The target is an HSF-type DNA-binding domain-containing protein from neognath birds. Its binding site spans strands, loops and helices, with charged side chains around a partly hydrophobic patch.

Target sequence: MREVPALPRGPAAPAAPSPVPGFLAKLWALLEDPDSDDVICWSRNGENFCILDEQRFAKELLPKYFKHNNISSFIRQLNMYGFRKVIALENGIITAEKSSVIEFQHPFFKQGKAHLLENIKRKV

Starting nanobody (VHH) sequence: DVQLQESGGGLVQAGGSLRLSCAASGSILSMFGIGWWRQAPGKEREFVARILGNGRKKLADSVKGRFTISIDSAENTLALQMNRLKPEDTAVYYCFAIRYRRYWGQGTQVTVSS

Computed backbone of the complex, before any changes:
């Protein structure tokens, strides 16, 4: 089966493409796959992404895309690339209770803006 | 905290229609997902339909072409339009939502008589 992703073309002529790190390329592919939507998806405005079902993510998607089943290792990689966990506020109060939904954001990781991925740098 | 309240269930003849509604205490447009599951007697809970925050809809194969899922943003309600109902659609229908965690409504009974 051949899949050809429909990527938007940027308005400026890009420099010769640099390969994005494998982690980011896999994360992008995962979020763009409609079959993953019930487990991990973009937020409504495309600015953030959410892991909707932590158990299914670790059991079904991590092995498929990343060859492991350890969500802590996945989150550690997100931190290494500068992703930030979005803190939930209820009635203006930061909840300390653990949530099964985990939300992350990065300024250069946006739905429909694959050309920004090259700006994401791994921390030393 | 999200509270969900289903309505619109009842008894209907095969071939008929029902419209289920789910009211949410928070803005439905702020949910990461919202939808319907159902449970028939003696069976496991079964996925019916859902809408994600990105607007994408999914329906179970068993209801495609007969059921339509939608959000009424003005009324802040989720709807499930059920057409050409079959006795096999008899179940308790549960609204669910995803925000900080998964939330479930109490369920509403749908009974389709032959």
């Amino acid at each position: 089966m051949r899949e050809v992703p429909a990527l938007p073309r940027g308005p400026a002529a890009p420099a010769a493409p640099s390969p994005v790190p494998g982690f980011l390329a896999k994360l992008w592919a995962l979020l763009e796959d409609p079959d993953s939507d019930d487990v991990i998806c973009w937020s409504r405005n495309g600015e953030n992404f959410c892991i909707l079902d932590e158990q299914r993510f670790a059991k079904e998607l991590l092995p498929k895309y990343f060859k492991h089943n350890n969500i802590s290792s996945f989150i550690r990689q997100l931190n290494m690339y500068g992703f930030r966990k979005v803190i939930a506020l209820e009635n203006g109060i930061i909840t300390a209770e653990k949530s099964s939904v985990i939300e992350f954001q990065h300024p250069f990781f946006k739905q429909g803006k694959a050309h920004l991925l090259e700006n994401i740098k791994r921390k030393v | 905290d999200v509270q969900l309240q289903e309505s619109g269930g009842g008894l209907v003849q095969a071939g008929g229609s029902l419209r289920l509604s789910c009211a949410a205490s928070g803005s439905i447009l702020s949910m990461f997902g919202i939808g319907w599951w159902r449970q028939a007697p003696g069976k496991e809970r079964e996925f019916v339909a859902r809408i994600l925050g990105n607007g994408r809809k999914k329906l179970a194969d068993s209801v495609k072409g007969r059921f339509t899922i939608s959000i009424d943003s003005a009324e802040n309600t989720l709807a499930l339009q059920m057409n050409r109902l079959k006795p096999e659609d008899t179940a308790v229908y549960y609204c669910f939502a995803i925000r900080y965690r998964r939330y479930w409504g109490q369920g509403t009974q749908v009974t389709v008589s032959s």

Every structure and binding effect described here is computed rather than measured. Residues are numbered sequentially along each chain, without an antibody scheme.

Initially, the binder's CDR1 loop rests Leu29 against target Arg44 and Phe32 against the patch around target Cys50. CDR2 forms salt bridges to target Asp37 and Asp38, while CDR3 lays Tyr100 against target Ala88 and Glu90. Each step modifies, and is compared with, the best design so far, called the parent.

What happens with Phe32 to Met, Leu52 to Asn, Asn54 to Ser and Arg99 to His together?

The result is a predicted loss. In the parent, Phe32 contacts target Cys50, Leu52, Val101 and Glu103, and binder Leu52 meets target Asp37; Asn54 and Arg99 only graze the surface. Losing aromatic and aliphatic packing may hurt, but the variant cannot be placed reliably, and no substitution can be singled out.

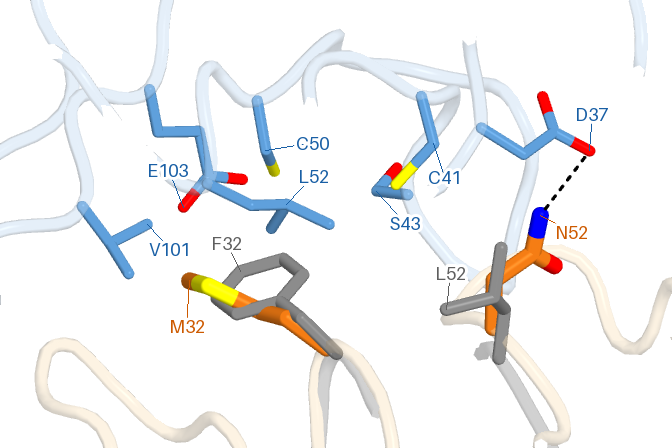
Phe32 to Met and Leu52 to Asn, old side chains gray and new ones orange, with target residues including Asp37, Cys50 and Glu103 in blue. In every panel, a dashed line is a polar contact in that particular model; only those that persist from model to model count as bonds in the text.

How does binder Leu52 to Ile fare?

It outperforms the parent in silico and replaces it. This CDR2 residue still lies against target Asp37 and now also reaches the target's own Leu52. Isoleucine branches closer to the backbone, a shape that may fit this surface better.

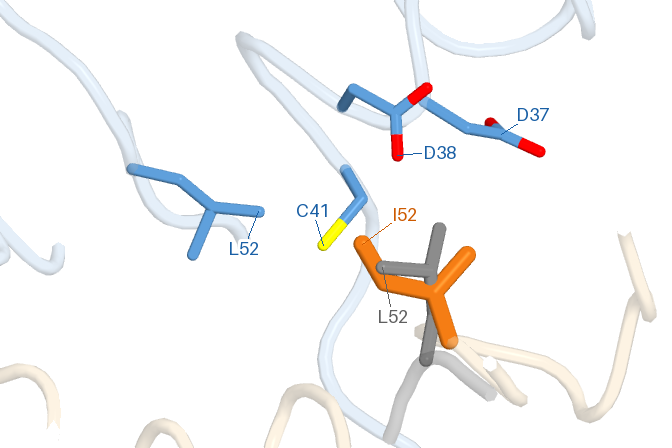
Binder Leu52 to Ile, with target Asp37, Cys41 and Leu52.

What does Ile28 to Gln do in CDR1?

The modelled interaction gets much weaker. Ile28 has no lasting contact with the target and the variant has no dependable pose, so contacts do not explain this loss.

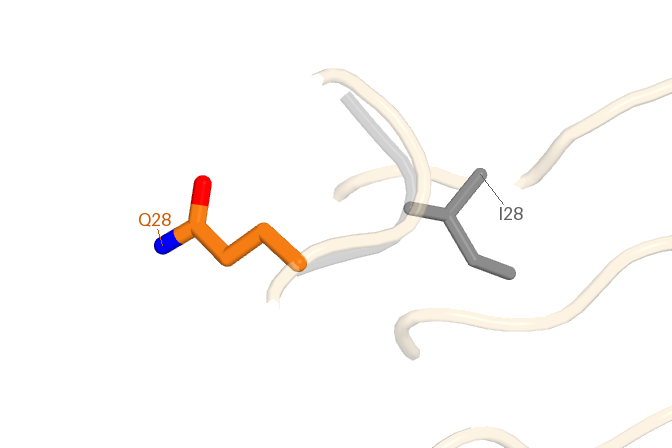
Ile28 to Gln, overlaid on the parent's pose, with no target residue near enough to draw.

And Arg101 to Ser in CDR3?

This is predicted to weaken binding greatly. Arg101 only brushes target Val101, too little to explain the effect, and the serine variant's placement is uncertain.

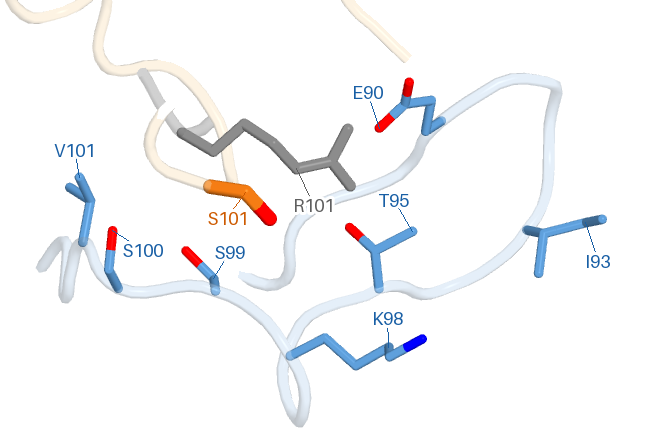
Arg101 to Ser, with target Glu90, Ser99 and Val101.

What about Arg101 to His?

It underperforms in silico. Histidine trades light contact with target Val101 for light contact with Glu97 through Ser100. Binder Arg102 gains a hydrogen bond to the backbone of target Leu52 and a salt bridge to target Asp53, while binder Phe32 leaves target Ser43. New polar contacts do not guarantee a better design.

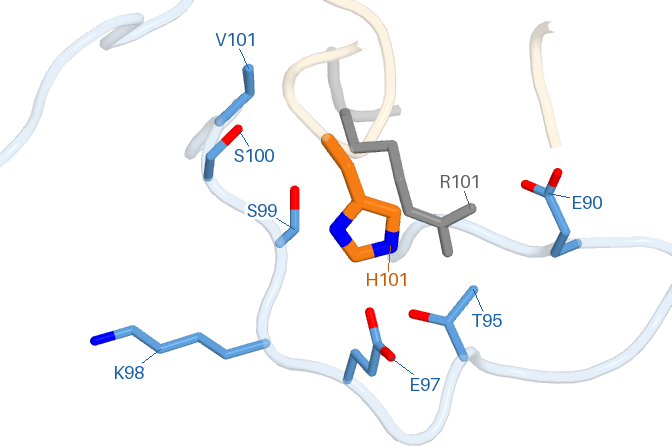
Arg101 to His, with target Glu97, Lys98, Ser99 and Ser100.

How does Arg101 to Ile compare?

The modelled interaction gets weaker, with no trustworthy pose. None of these lone replacements matches arginine, although its faint contact with target Val101 does not reveal why.

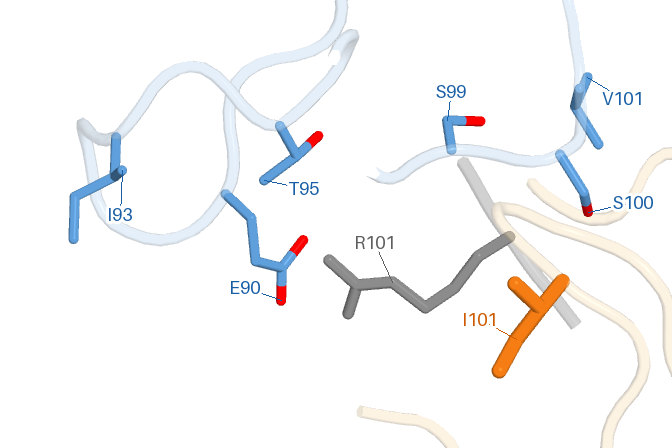
Arg101 to Ile, with target Glu90, Ile93 and Val101.

What comes of pairing Ile98 to Val with Arg101 to Ser?

A large predicted loss follows. Ile98 in CDR3 rests against target Leu52, and valine is a carbon shorter. The variant cannot be positioned reliably, and since Arg101 to Ser already fares badly alone, valine's share is unclear.

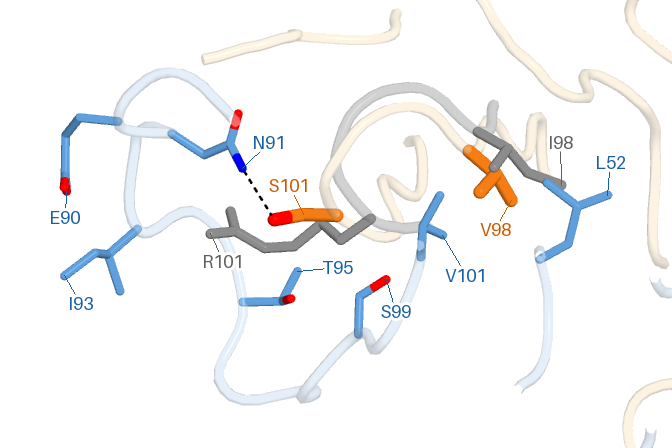
Ile98 to Val and Arg101 to Ser, with target Leu52, Glu90 and Val101.

What if Leu29 to Asp and Ser30 to Thr accompany Ile98 to Val and Arg101 to Ser?

This step is predicted to strengthen binding, and all four substitutions carry forward. Where Leu29 leaned on target Arg44, Asp29 forms a salt bridge with it, plus a backbone hydrogen bond to target Asn45. Thr30 skims target Ser43 and Asn45, where serine had no steady contact. Val98 retains target Leu52, and Ser101 remains peripheral. Binder Met31 gains a backbone hydrogen bond to target Arg44, and Phe32 exchanges target Val101 for Trp42 and Asn48.

Comparison with the previous step credits the CDR1 pair. Charge pairing by Asp29 is a plausible cause, but its effect is not separated from Thr30's.

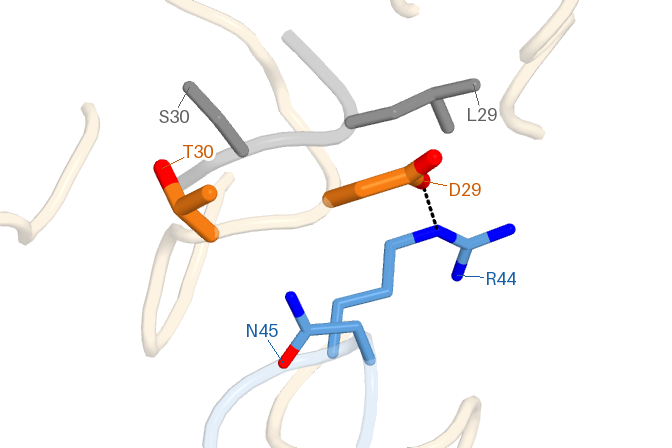
Leu29 to Asp and Ser30 to Thr, with target Arg44 and Asn45.

What follows from Asp29 to Phe, Phe32 to Asp, Gly53 to Leu and Tyr100 to Arg?

The variant underperforms badly in silico and lacks a reliable pose. It removes the acid paired with target Arg44, puts charge in place of the ring against target Cys41, Trp42 and Phe49, enlarges a glycine beside target Ser43, and gives up the ring against target Ala88. Any of these could contribute.

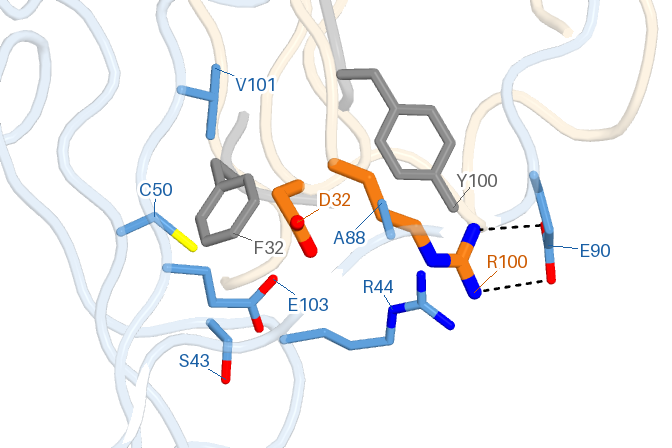
Phe32 to Asp and Tyr100 to Arg, with target Cys50, Ala88 and Glu103.

What is the effect of Val98 to Met?

Binding is predicted to weaken sharply. Valine, like isoleucine before it, sits against target Leu52. Longer, flexible methionine may fit poorly there, though no convincing pose confirms this.

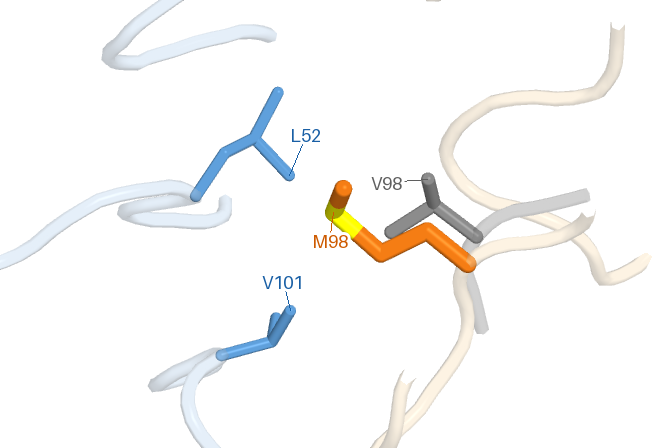
Val98 to Met, with target Leu52 and Val101.

How does CDR2 respond to Arg56 to His?

The predicted loss is large. Arginine lies along target Pro34 and forms a salt bridge with Asp37; histidine offers only a hydrogen bond to Asp37. Binder Tyr100 also loses its backbone bond to target Ser100. Shorter and mostly neutral, histidine probably lacks the reach and charge suited to this acidic spot.

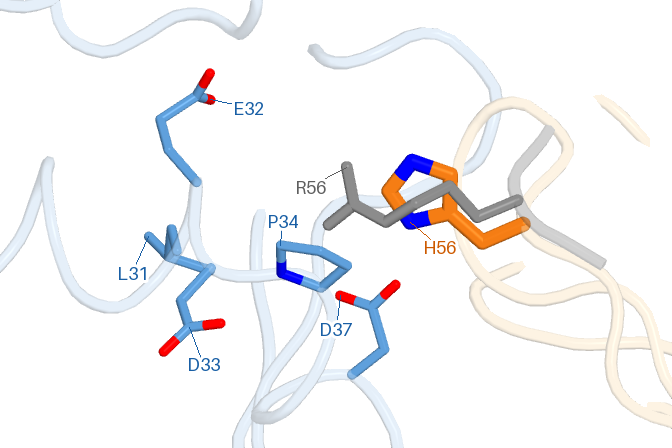
Arg56 to His, with target Glu32, Pro34 and Asp37.

What about Gly53 to Asn with Asn54 to Arg?

The modelled interaction becomes far weaker. The parent's residues lightly touch the target, Gly53 at Trp42 through Arg44 and Asn54 at Ser43 and Gln111. Crowding, or positive charge near target Arg44, might be responsible, but the variant's position is unresolved.

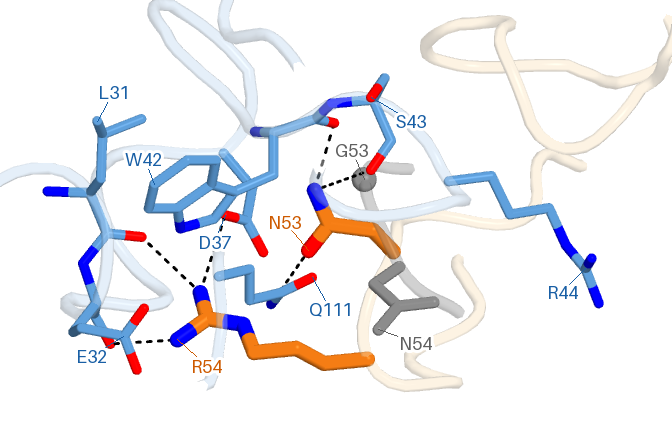
Gly53 to Asn and Asn54 to Arg, with target Trp42, Arg44 and Gln111.

And Asn54 to Ser with Arg99 to Tyr?

Together they bring a large predicted loss. Position 54 stays in marginal contact, but Tyr99 merely grazes target Val101, whereas Arg99 formed a salt bridge with target Glu103. The backbone bond from binder Tyr100 to target Ser100 also disappears. The lost charge pair is a likely contributor, though it is not tested alone.

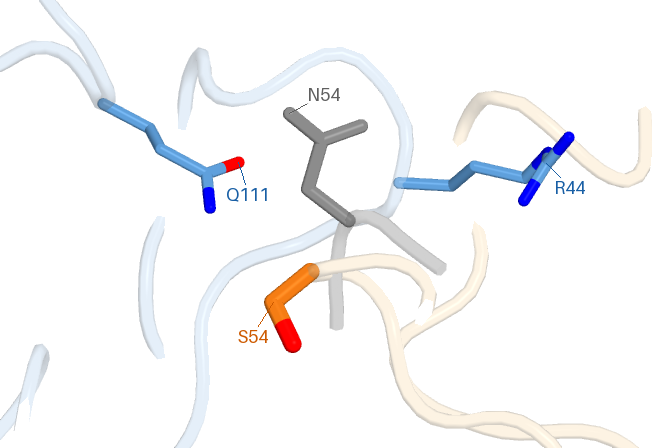
Asn54 to Ser, with target Arg44 and Gln111.

How do Gly53 to Lys, Arg56 to Asn, Val98 to Leu and Arg102 to Pro fare together?

They greatly underperform the parent in silico, leaving no dependable pose. Gone are the arginine paired with target Asp37 and the arginine hydrogen-bonded to target Leu52 and Ser100. Lysine adds positive charge near target Arg44, and leucine reshapes the side chain facing target Leu52. The individual costs are unknown.

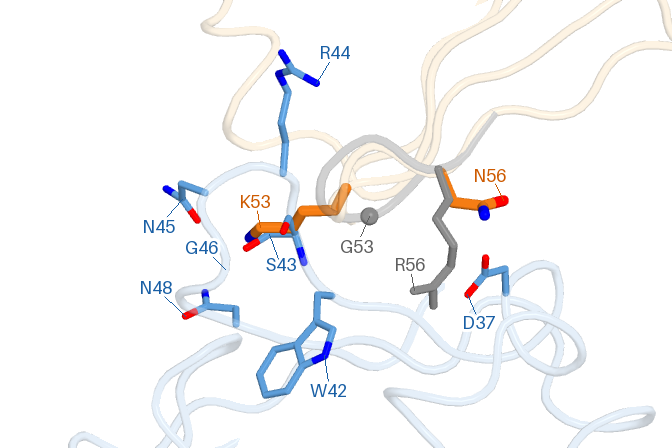
Arg56 to Asn and Gly53 to Lys, overlaid on the parent's pose, with target Asp37, Trp42 and Arg44.

What happens with Gly33 to Glu and Tyr100 to Phe?

The modelled interaction gets stronger, making this the parent. Glu33 in CDR1 just reaches target Leu52, where glycine had no steady contact. Phe100 keeps a ring against target Ala88, suggesting the hydroxyl is dispensable, though the backbone bonds to target Ser99 and Ser100 drop out in this model. Binder Asp29 gains a backbone bond to target Arg44. These contacts do not show which substitution helps.

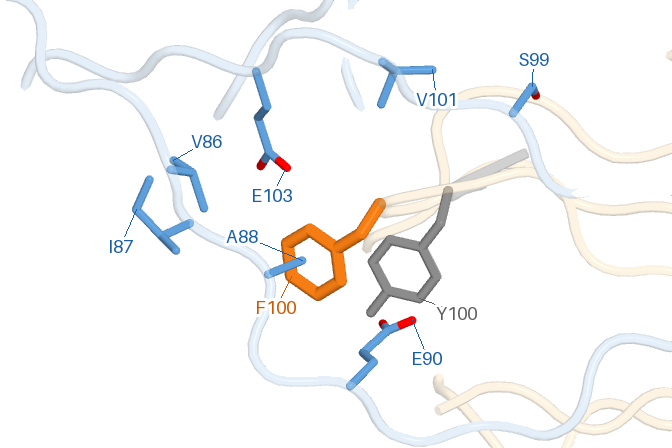
Tyr100 to Phe, with target Ala88, Glu90 and Ser99.

What does Gly55 to Asp do in CDR2?

It yields a predicted gain and is kept. Glycine had no regular contact, while aspartate lightly touches target Arg44. Binder Asn54 gains hydrogen bonds with that arginine, although Asp29 loses its backbone bond to it and binder Lys58 loses its salt bridge to target Asp38. The added negative charge may help settle the loop beside Arg44.

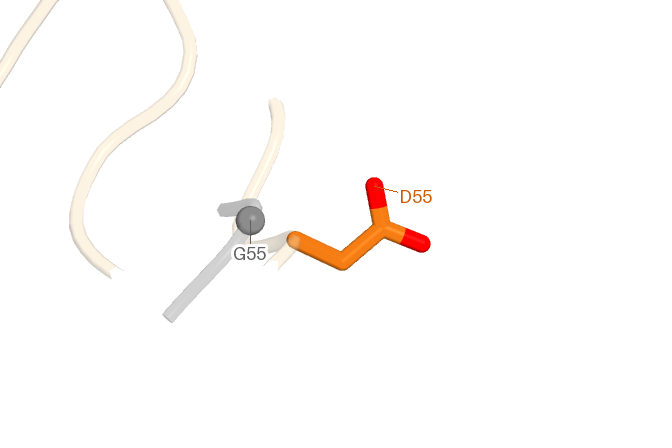
Gly55 to Asp, with no target residue near enough to draw.

The best design overall carries Leu29 to Asp, Ser30 to Thr, Gly33 to Glu, Leu52 to Ile, Gly55 to Asp, Ile98 to Val, Tyr100 to Phe and Arg101 to Ser. It far outperforms the start in silico, with a confidently modelled interface.

Final sequence: DVQLQESGGGLVQAGGSLRLSCAASGSIDTMFEIGWWRQAPGKEREFVARIIGNDRKKLADSVKGRFTISIDSAENTLALQMNRLKPEDTAVYYCFAVRFSRYWGQGTQVTVSS

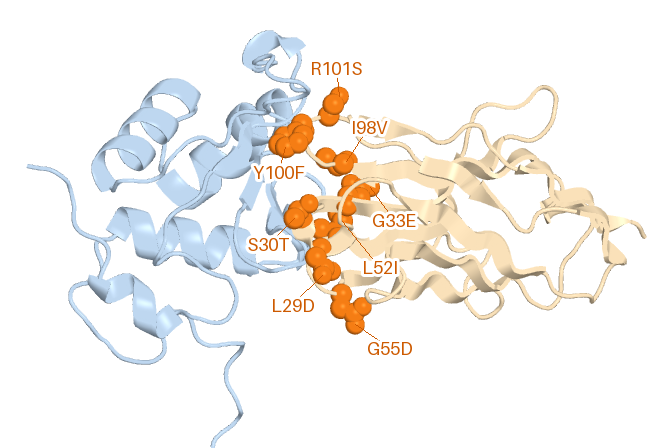
The final complex, target pale blue and binder pale orange, with side chains that differ from the start as orange spheres.

The predictions favor a binder that matches the target's charges around a nonpolar contact patch. Near target Arg44, they favor acidic Asp29 and Asp55, supported by hydrogen bonds from Met31 and Asn54 and packing from framework Ile71. The target's acids suit arginines: binder Arg50 pairs with Asp38, Arg56 with Asp37 and Arg99 with Glu103. Binder Arg102 adds hydrogen bonds to target Leu52 and Ser100.

For packing, the models favor aromatic Phe32 against target Cys41 through Ser43 and Asn48 through Cys50, and Phe100 against target Ala88, its backbone again bonded to target Ser99 and Ser100 in the final complex. Compact, branched side chains suit binder positions 52 and 98, with isoleucine against target Asp37 and Cys41 and valine against target Leu52.

The predictions disfavor glutamine at binder position 28, histidine at 56 and methionine at 98. Replacing Arg101 alone loses each time it is tried, although serine is accepted alongside the CDR1 substitutions. Enlarging Gly53 or replacing Phe32 or Arg99 also looks best avoided, though that evidence comes only from combined substitutions.